Edits to a nanobody modelled against a DUF493 domain-containing protein

The target is a DUF493 domain-containing protein from unclassified Candidatus Omnitrophota.

Target sequence: MSERLPSVPKLQFPIICHYRIIAVNRNEISVDIESVLKKFEVKTKLQDGNKSNKSNYLSFGVDINVKSKEEMCKVNSDLLNVEGVKMVL

Starting nanobody, numbered sequentially along the chain: EVQLVESGGGLVQAGGSLRLFCAASGFTLSTAFTAWLRQAPGKRREWVALIMDDGDTLYADSVKDRFTISRDNAKNTVSLQMNSLKPEDTAIYFCARESYGPLALWGQGTQVTVSS

Predicted complex (target, then binder):
């Protein structure tokens, strides 16, 4: 089962999806995430978010213009395949 | 069956505090991250706080230093202590779980209303 999608009444594509990416705090994590994002229509630059309280994780924000349900699923799966990405909200 | 149930919502005056609870059944919260999210009328659902399986925590900028997420492994619950509440914190609050298997469901949510 895929992750939870935005809960607006029904999805009419294209839509801008607001993603929160939680990943381990390792060297080049943002570069690896950005490499995946090159495949999609990014509307905002990957924003450096907050470090976790113990600094083990980083939070990133990005807005993507998603053109179909299939692409929505692909965004999530491709991001989760990056080593160190723990969740995509 | 895997289930998440939120509780602790209510009506509170600005500057007040509430403590929300997320109770899990059918799985152990200490083996997965738990998130709090919220949705205000007419707005998209947004994340609020996370507690990871190793106990580390993250917060949205809008709630940092006012909200505290914590986990009670003995009670298999996650809580969200909300202090210094503002009218813009008014929302339905949901807890959610993601794990290596199918994503755990969102609960029905608990309404938090902050007046004046």
């Amino acid at each position: 089962m895929s992750e939870r999608l935005p809960s607006v009444p029904k999805l009419q594509f294209p839509i801008i999806c607001h993603y929160r990416i939680i990943a381990v705090n390792r060297n080049e994590i943002s570069v690896d995430i950005e490499s995946v994002l090159k495949k999609f229509e990014v509307k905002t630059k990957l924003q450096d978010g907050n470090k976790s309280n113990k600094s083990n994780y980083l939070s990133f924000g990005v807005d993507i213009n998603v053109k179909s349900k299939e692409e929505m699923c692909k965004v999530n799966s491709d991001l989760l395949n990056v080593e160190g990405v723990k969740m995509v909200l | 069956e895997v289930q998440l149930v939120e509780s602790g919502g209510g009506l509170v005056q600005a500057g007040g505090s509430l403590r929300l609870f997320c109770a899990a059944s059918g799985f152990t919260l200490s083996t997965a991250f738990t998130a709090w999210l919220r949705q205000a009328p007419g707005k998209r659902r947004e994340w609020v706080a996370l507690i990871m399986d190793d106990g580390d925590t993250l917060y949205a900028d809008s709630v940092k230093d006012r909200f505290t997420i914590s986990r009670d492994n003995a009670k298999n619950t996650v809580s969200l202590q909300m202090n210094s509440l503002k009218p813009e914190d008014t929302a339905i609050y949901f807890c959610a779980r993601e794990s290596y298997g199918p994503l755990a469901l969102w609960g029905q949510g608990t309404q938090v209303t902050v007046s004046s």

All structures and outcomes here are computed, and none has been tested by experiment.

The first design is M52Y/P102F. In the binder's CDR2, Met52 rests against target Ile22, Tyr57 and Lys86, while Pro102 in CDR3 has no stable contact. The model expects binding to fall, so the starting sequence remains the baseline. Tyr52 loses Lys86, Phe102 reaches target Asn76 and Leu80 on a helix, and the binder shifts. A rigid ring may fit position 52 less well than flexible methionine, although the two edits cannot be separated.

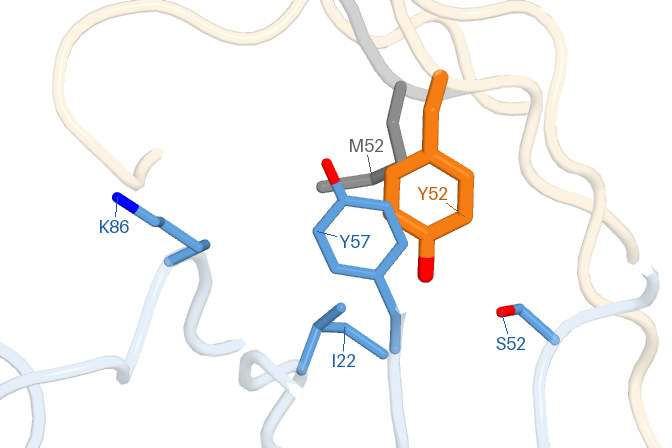
M52Y beside target Ile22, Tyr57 and Lys86, with the old side chain gray, the new one orange and target residues blue. Throughout, dashed lines are the polar contacts of just the one model drawn; some don't hold up in repeat predictions, and the text doesn't count them.

M52F/D56Q changes the same methionine along with CDR2 Asp56, which hydrogen-bonds to target Ser52 and the backbone of Asn53, Lys54 and Asn56 in a loop. The prediction is a large setback. Phe52 loses Lys86, and Gln56 keeps the Ser52 bond but none of the backbone bonds. A carboxylate is well suited to accepting bonds from a loop's backbone amides, so its removal plausibly contributes.

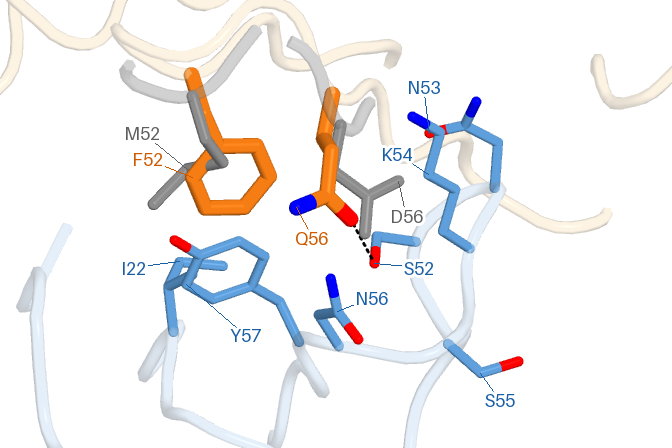
M52F/D56Q with target Ile22, Tyr57 and the loop from Ser52 to Asn56.

L103F replaces a CDR3 leucine that only grazes target Met1, Glu3 and Arg4. Predicted affinity is about level, and the edit is not kept. Phe103 lies against target Ser2 and Glu3, while binder Met52 and Leu58 lose target Ile22. Contact with the polar N-terminus may be worth little, or may be offset by those losses.

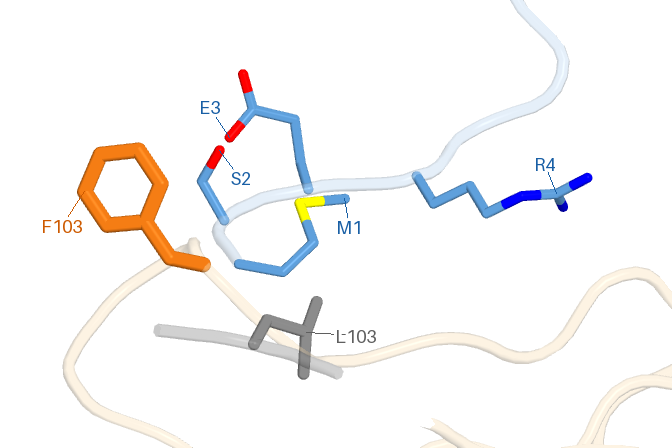
L103F near target Met1, Ser2, Glu3 and Arg4.

D56Y alone swaps the loop-binding aspartate for an aromatic residue. The likely result is a loss in affinity. Tyr56 touches target Asn50 and Ser55 but makes none of the aspartate's hydrogen bonds. The binder moves, and its Asp54 loses a bond to target Tyr57. Bulk appears to be a poor substitute for polar anchoring here.

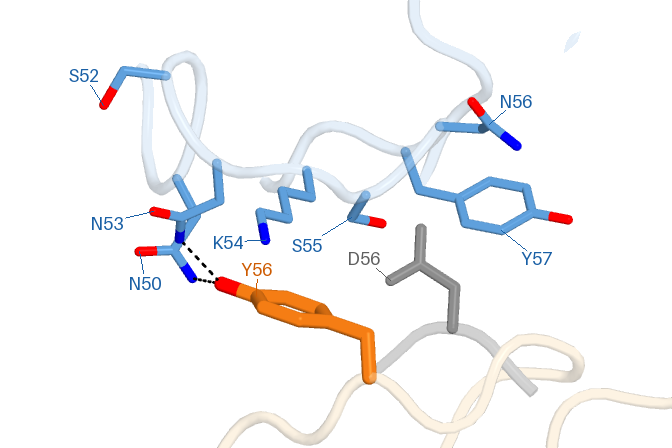
D56Y with target Asn50, Tyr57 and the loop from Ser52 to Asn56.

Y59E/Y100G alters CDR2 Tyr59, whose backbone bonds to target Asn50, and CDR3 Tyr100, which has no lasting contact. The model expects binding to rise, and this design becomes the baseline. Glu59 hydrogen-bonds to target Asn53, binder Thr57 adds bonds to the same residue, and Gly100 makes no steady contact. A richer network around Asn53 could explain the gain, but an indirect effect of the glycine is also possible.

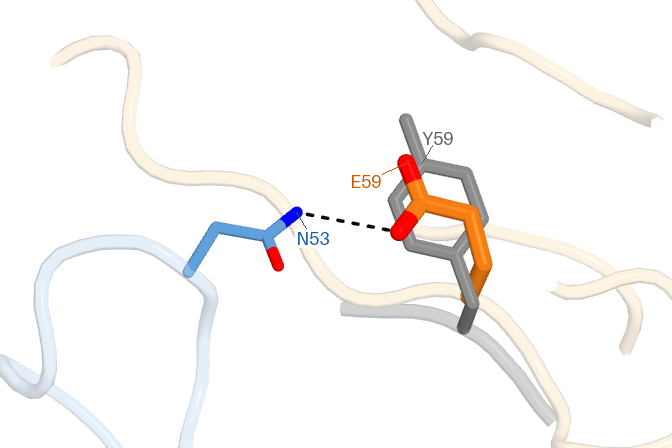
Y59E beside target Asn53.

M52V shortens the binder's Met52, which in this baseline leans on target Tyr57. This is predicted to be a major setback. Val52 still touches Tyr57, but the binder shifts, Asp54 loses its packing against that ring, and Thr57 loses a backbone bond to target Asn53. Methionine may help seat CDR2 in a way that valine cannot in this setting.

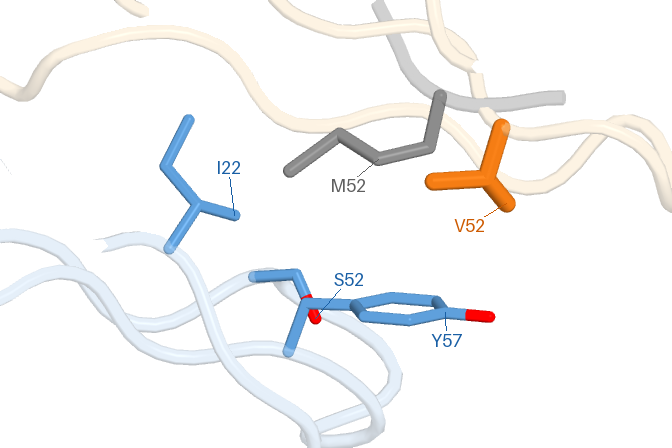
M52V with target Ile22, Ser52 and Tyr57.

F33L/D54N changes CDR1 Phe33, which contacts target Tyr57, Lys86 and Met87, and CDR2 Asp54, which bonds to target Asn56 and Tyr57 and also lies against the tyrosine. The variant shows a large loss in predicted affinity. Leu33 no longer reaches Tyr57, Asn54 retains only its bond to that residue, and binder Glu59 lets go of target Asn53. A weaker hold on the loop is a plausible cause, though neither edit is isolated.

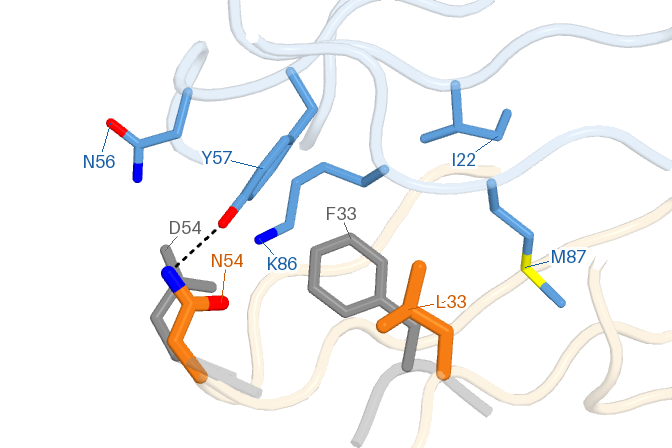
F33L/D54N with target Asn56, Tyr57, Lys86 and Met87.

E59P replaces the binder glutamate that bonds to target Asn53. The modelled binding is probably weaker. Pro59 only brushes target Asn50 and Asn53, and binder Thr57 loses a backbone bond to Asn53. Proline has no side-chain acceptor and restricts the backbone, and either property could loosen this network.

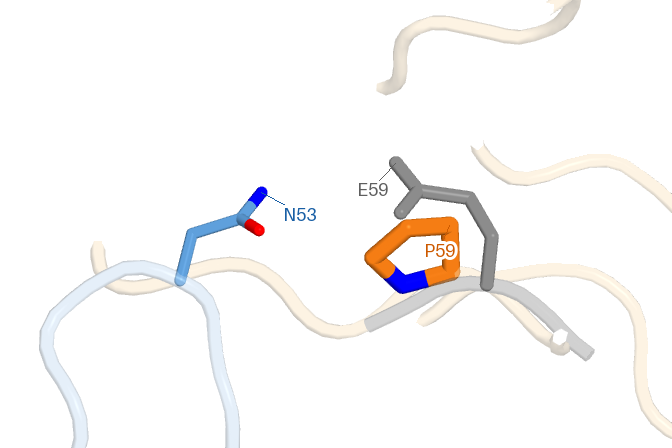
E59P beside target Asn53.

D56E/L103I lengthens the binder's loop-binding Asp56 and alters Leu103, now in only faint contact with target Arg4. The model expects binding to fall. Ile103 is just as marginal. Glu56 bonds to target Ser52 and Asn56 but keeps only the Lys54 backbone bond, and binder Thr57 and Glu59 each lose a bond to target Asn53. This suggests that length matters at 56 even with the charge preserved, although the isoleucine may contribute.

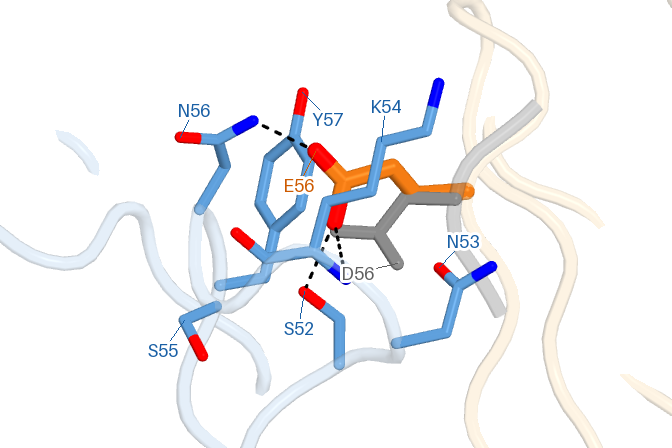
D56E with target Tyr57 and the loop from Ser52 to Asn56.

L103K puts a positive charge in place of that same leucine at the edge of target Arg4. The computed outcome is a severe setback. Lys103 finds no stable partner, and the binder changes position. Repulsion from the arginine or loss of hydrophobic character could be responsible, but the contacts do not explain so large an effect.

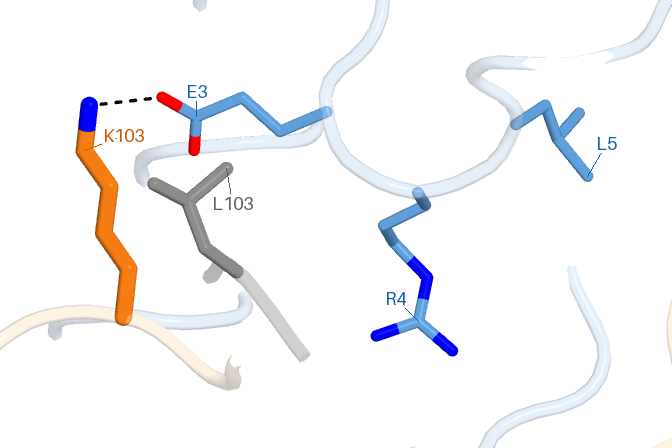
L103K near target Glu3, Arg4 and Leu5.

F33P removes the CDR1 ring that sits against target Tyr57, Lys86 and Met87. The variant gains predicted affinity and becomes the baseline. Pro33 keeps Lys86 and Met87, and binder Ala35 now also meets Met87. In CDR3, Glu98 reaches target Leu80 and bonds to the backbone of Val88. The compact proline may let neighboring binder residues approach the target strand carrying Met87 and Val88.

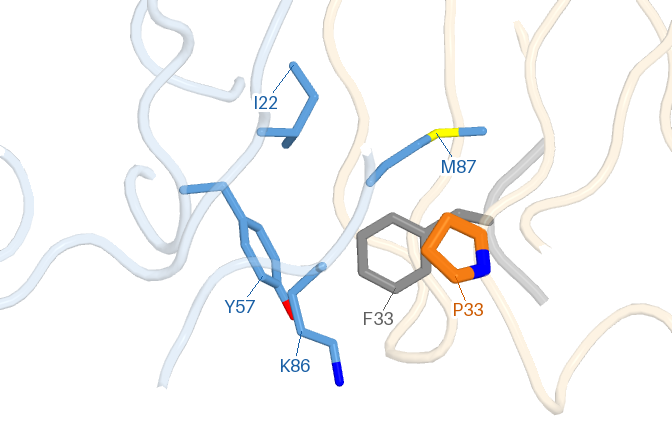
F33P with target Ile22, Tyr57, Lys86 and Met87.

L58W enlarges CDR2 Leu58, which touches target Asn50 and Ser52. Affinity is probably reduced, according to the model. Trp58 spreads across target Ile22, Asn50, Lys51, Ser52, Tyr57, Leu58 and Ser59 and bonds to the Lys51 backbone. These contacts do not account for the decline, and they show that touching more of the target need not improve a design.

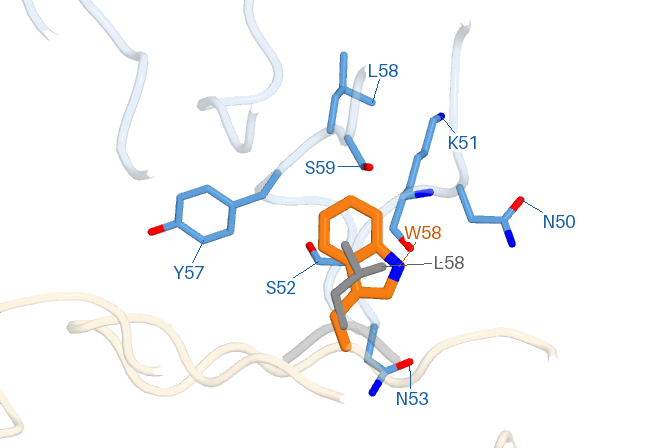
L58W with target Asn50 to Asn53 and Tyr57 to Ser59.

D56T returns to the binder's Asp56, here bonded to target Ser52 and Asn56 and to the loop backbone. The model expects binding to fall sharply. Thr56 merely touches target Tyr57, and neighboring binder Thr57 loses its bonds to target Asn53. New contacts elsewhere, including a salt bridge from framework Arg44 to target Asp63, do not compensate. A single hydroxyl seems unable to organize the loop as the carboxylate does.

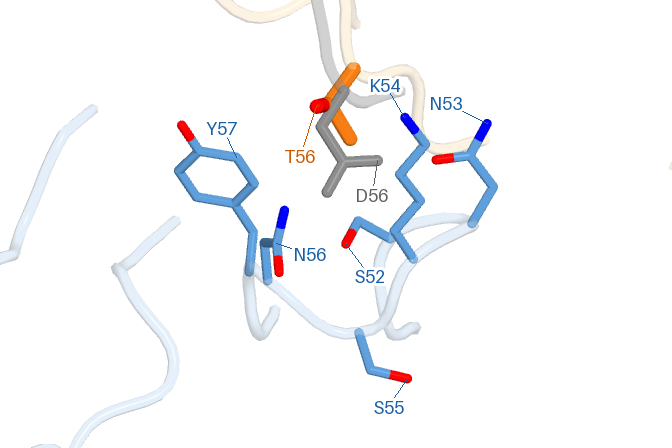
D56T with target Tyr57 and the loop from Ser52 to Asn56.

D56A trims the same loop-bonded aspartate to a methyl group. This amounts to a large predicted setback. Ala56 contacts only target Tyr57, and binder Thr57 and Glu59 each lose a bond to target Asn53. Together with the other substitutions at 56, this suggests that aspartate's particular reach and charge also support the neighboring hydrogen bonds.

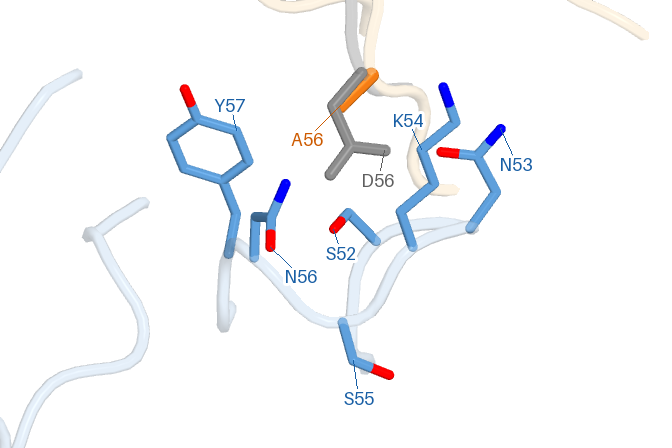
D56A with target Tyr57 and the loop from Ser52 to Asn56.

D54S shortens CDR2 Asp54, which both bonds to and rests against target Tyr57. Predicted affinity drops steeply. Ser54 has no persistent contact, the binder shifts, and its Asp56 loses the bonds to the backbone of target Asn53, Lys54 and Asn56. The two aspartates appear to cooperate, with Asp54 helping to hold Asp56 against the loop.

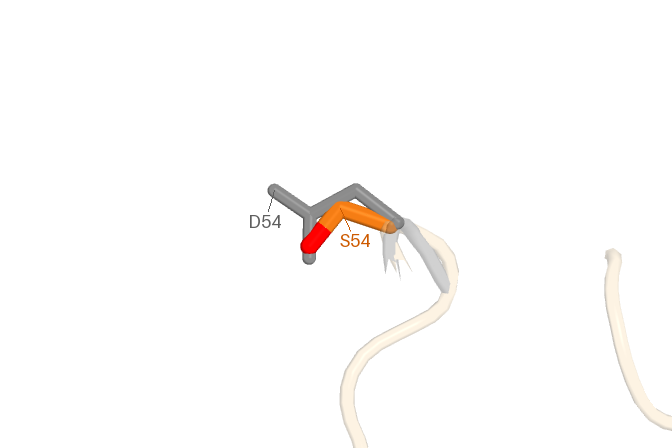
D54S, with the old binder laid onto the new pose and no target residue near enough to draw.

P102L replaces CDR3 Pro102, which by now touches target Cys73. The likely result is a gain in affinity, and this design becomes the baseline. The binder shifts, Leu102 settles against target Asn76, Leu80 and Val88, and binder Gly101 forms a backbone-to-backbone bond with Val88. Binder Leu50 and Met52 gain target Met87, while Pro33 and Met52 give up Lys86. Leucine probably fills a largely hydrophobic patch between helix and strand, and removing proline may free the backbone to pair. Phenylalanine reached the same helix earlier, but its effect was confounded by M52Y.

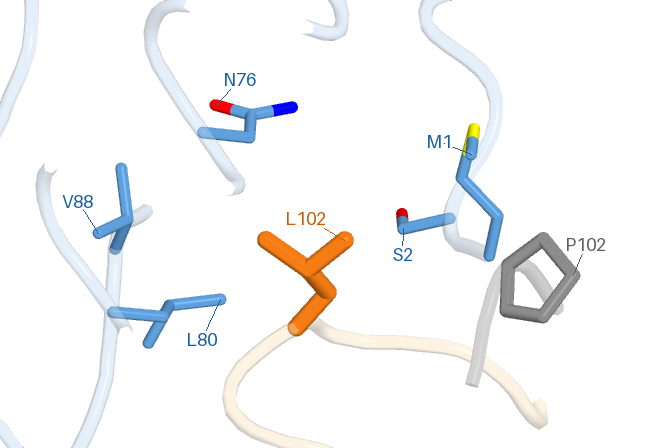
P102L near target Asn76, Leu80 and Val88, with the old binder laid onto the new pose.

M52T/T57H changes binder Met52, now against target Ile22, Tyr57 and Met87, and CDR2 Thr57, which bonds to target Asn53 through both backbone and side chain. The model expects binding to hold, and the baseline stays. Thr52 touches target Tyr57 and Lys86, and His57 keeps the backbone-to-backbone bond with Asn53, while binder Glu59 loses its bond there. Binder Asp53 gains a salt bridge to target Lys86, and Arg44 bonds to target His18. These gains may balance the losses, so methionine is not indispensable in this context.

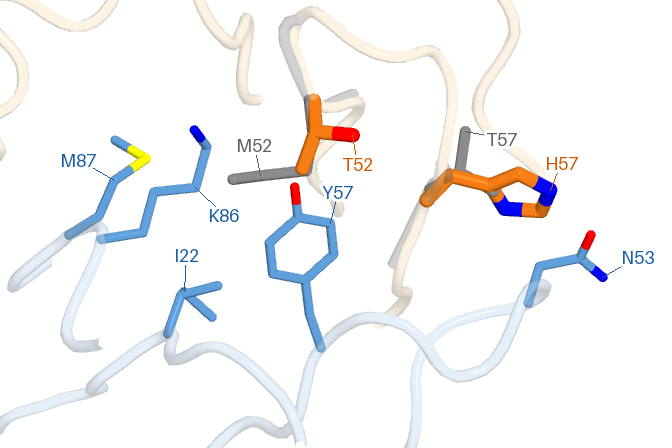
M52T/T57H with target Ile22, Asn53, Tyr57, Lys86 and Met87.

The best design overall carries F33P/Y59E/Y100G/P102L. It is predicted to bind far better than the starting nanobody, with a confidently modelled interface.

Final sequence: EVQLVESGGGLVQAGGSLRLFCAASGFTLSTAPTAWLRQAPGKRREWVALIMDDGDTLEADSVKDRFTISRDNAKNTVSLQMNSLKPEDTAIYFCARESGGLLALWGQGTQVTVSS

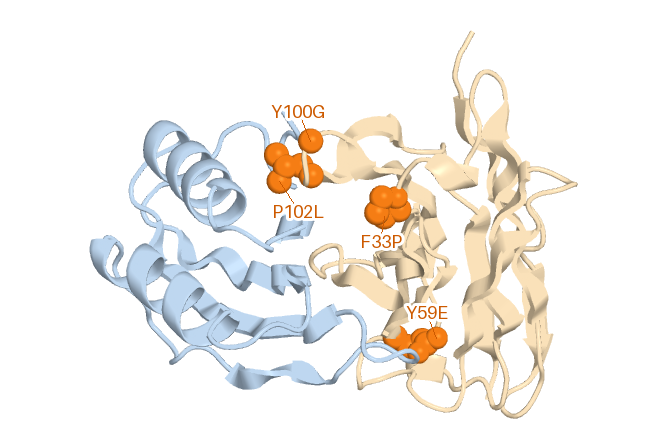
The final complex, with the target pale blue, the binder pale orange and side chains that differ from the start as orange spheres.

Against this target, the predictions favor a precise polar grip on the loop from Ser52 to Asn56 and the adjoining Tyr57. On the binder, that means aspartate at 56 for the loop backbone, aspartate at 54 for the tyrosine, and a backbone at 57 that can pair with target Asn53. Glutamate at 59 suits the same asparagine, though it was introduced only together with Gly100.

They also favor hydrophobic cover for the neighboring strands and helix. Binder Leu50 and Met52 lie over target Ile22 and Met87, compact Pro33 meets Met87, and Leu102 sits among Asn76, Leu80 and Val88 while Gly101 pairs with the strand. Binder Leu103 covers target Met87 and Leu89. Framework Trp47 against target Arg20 and Leu89, Arg44 against His18, and Asp61 bonded to Asn50 complete the site, but were never varied.

The predictions argue against replacing either of the aspartates at 54 and 56, and against valine at 52, tryptophan at 58, proline at 59 and lysine at 103. Aromatic residues at 52 also look unfavorable, though they were tried only in paired edits. Added contact area tends to help only when it fits the surface and leaves the loop's hydrogen bonds intact.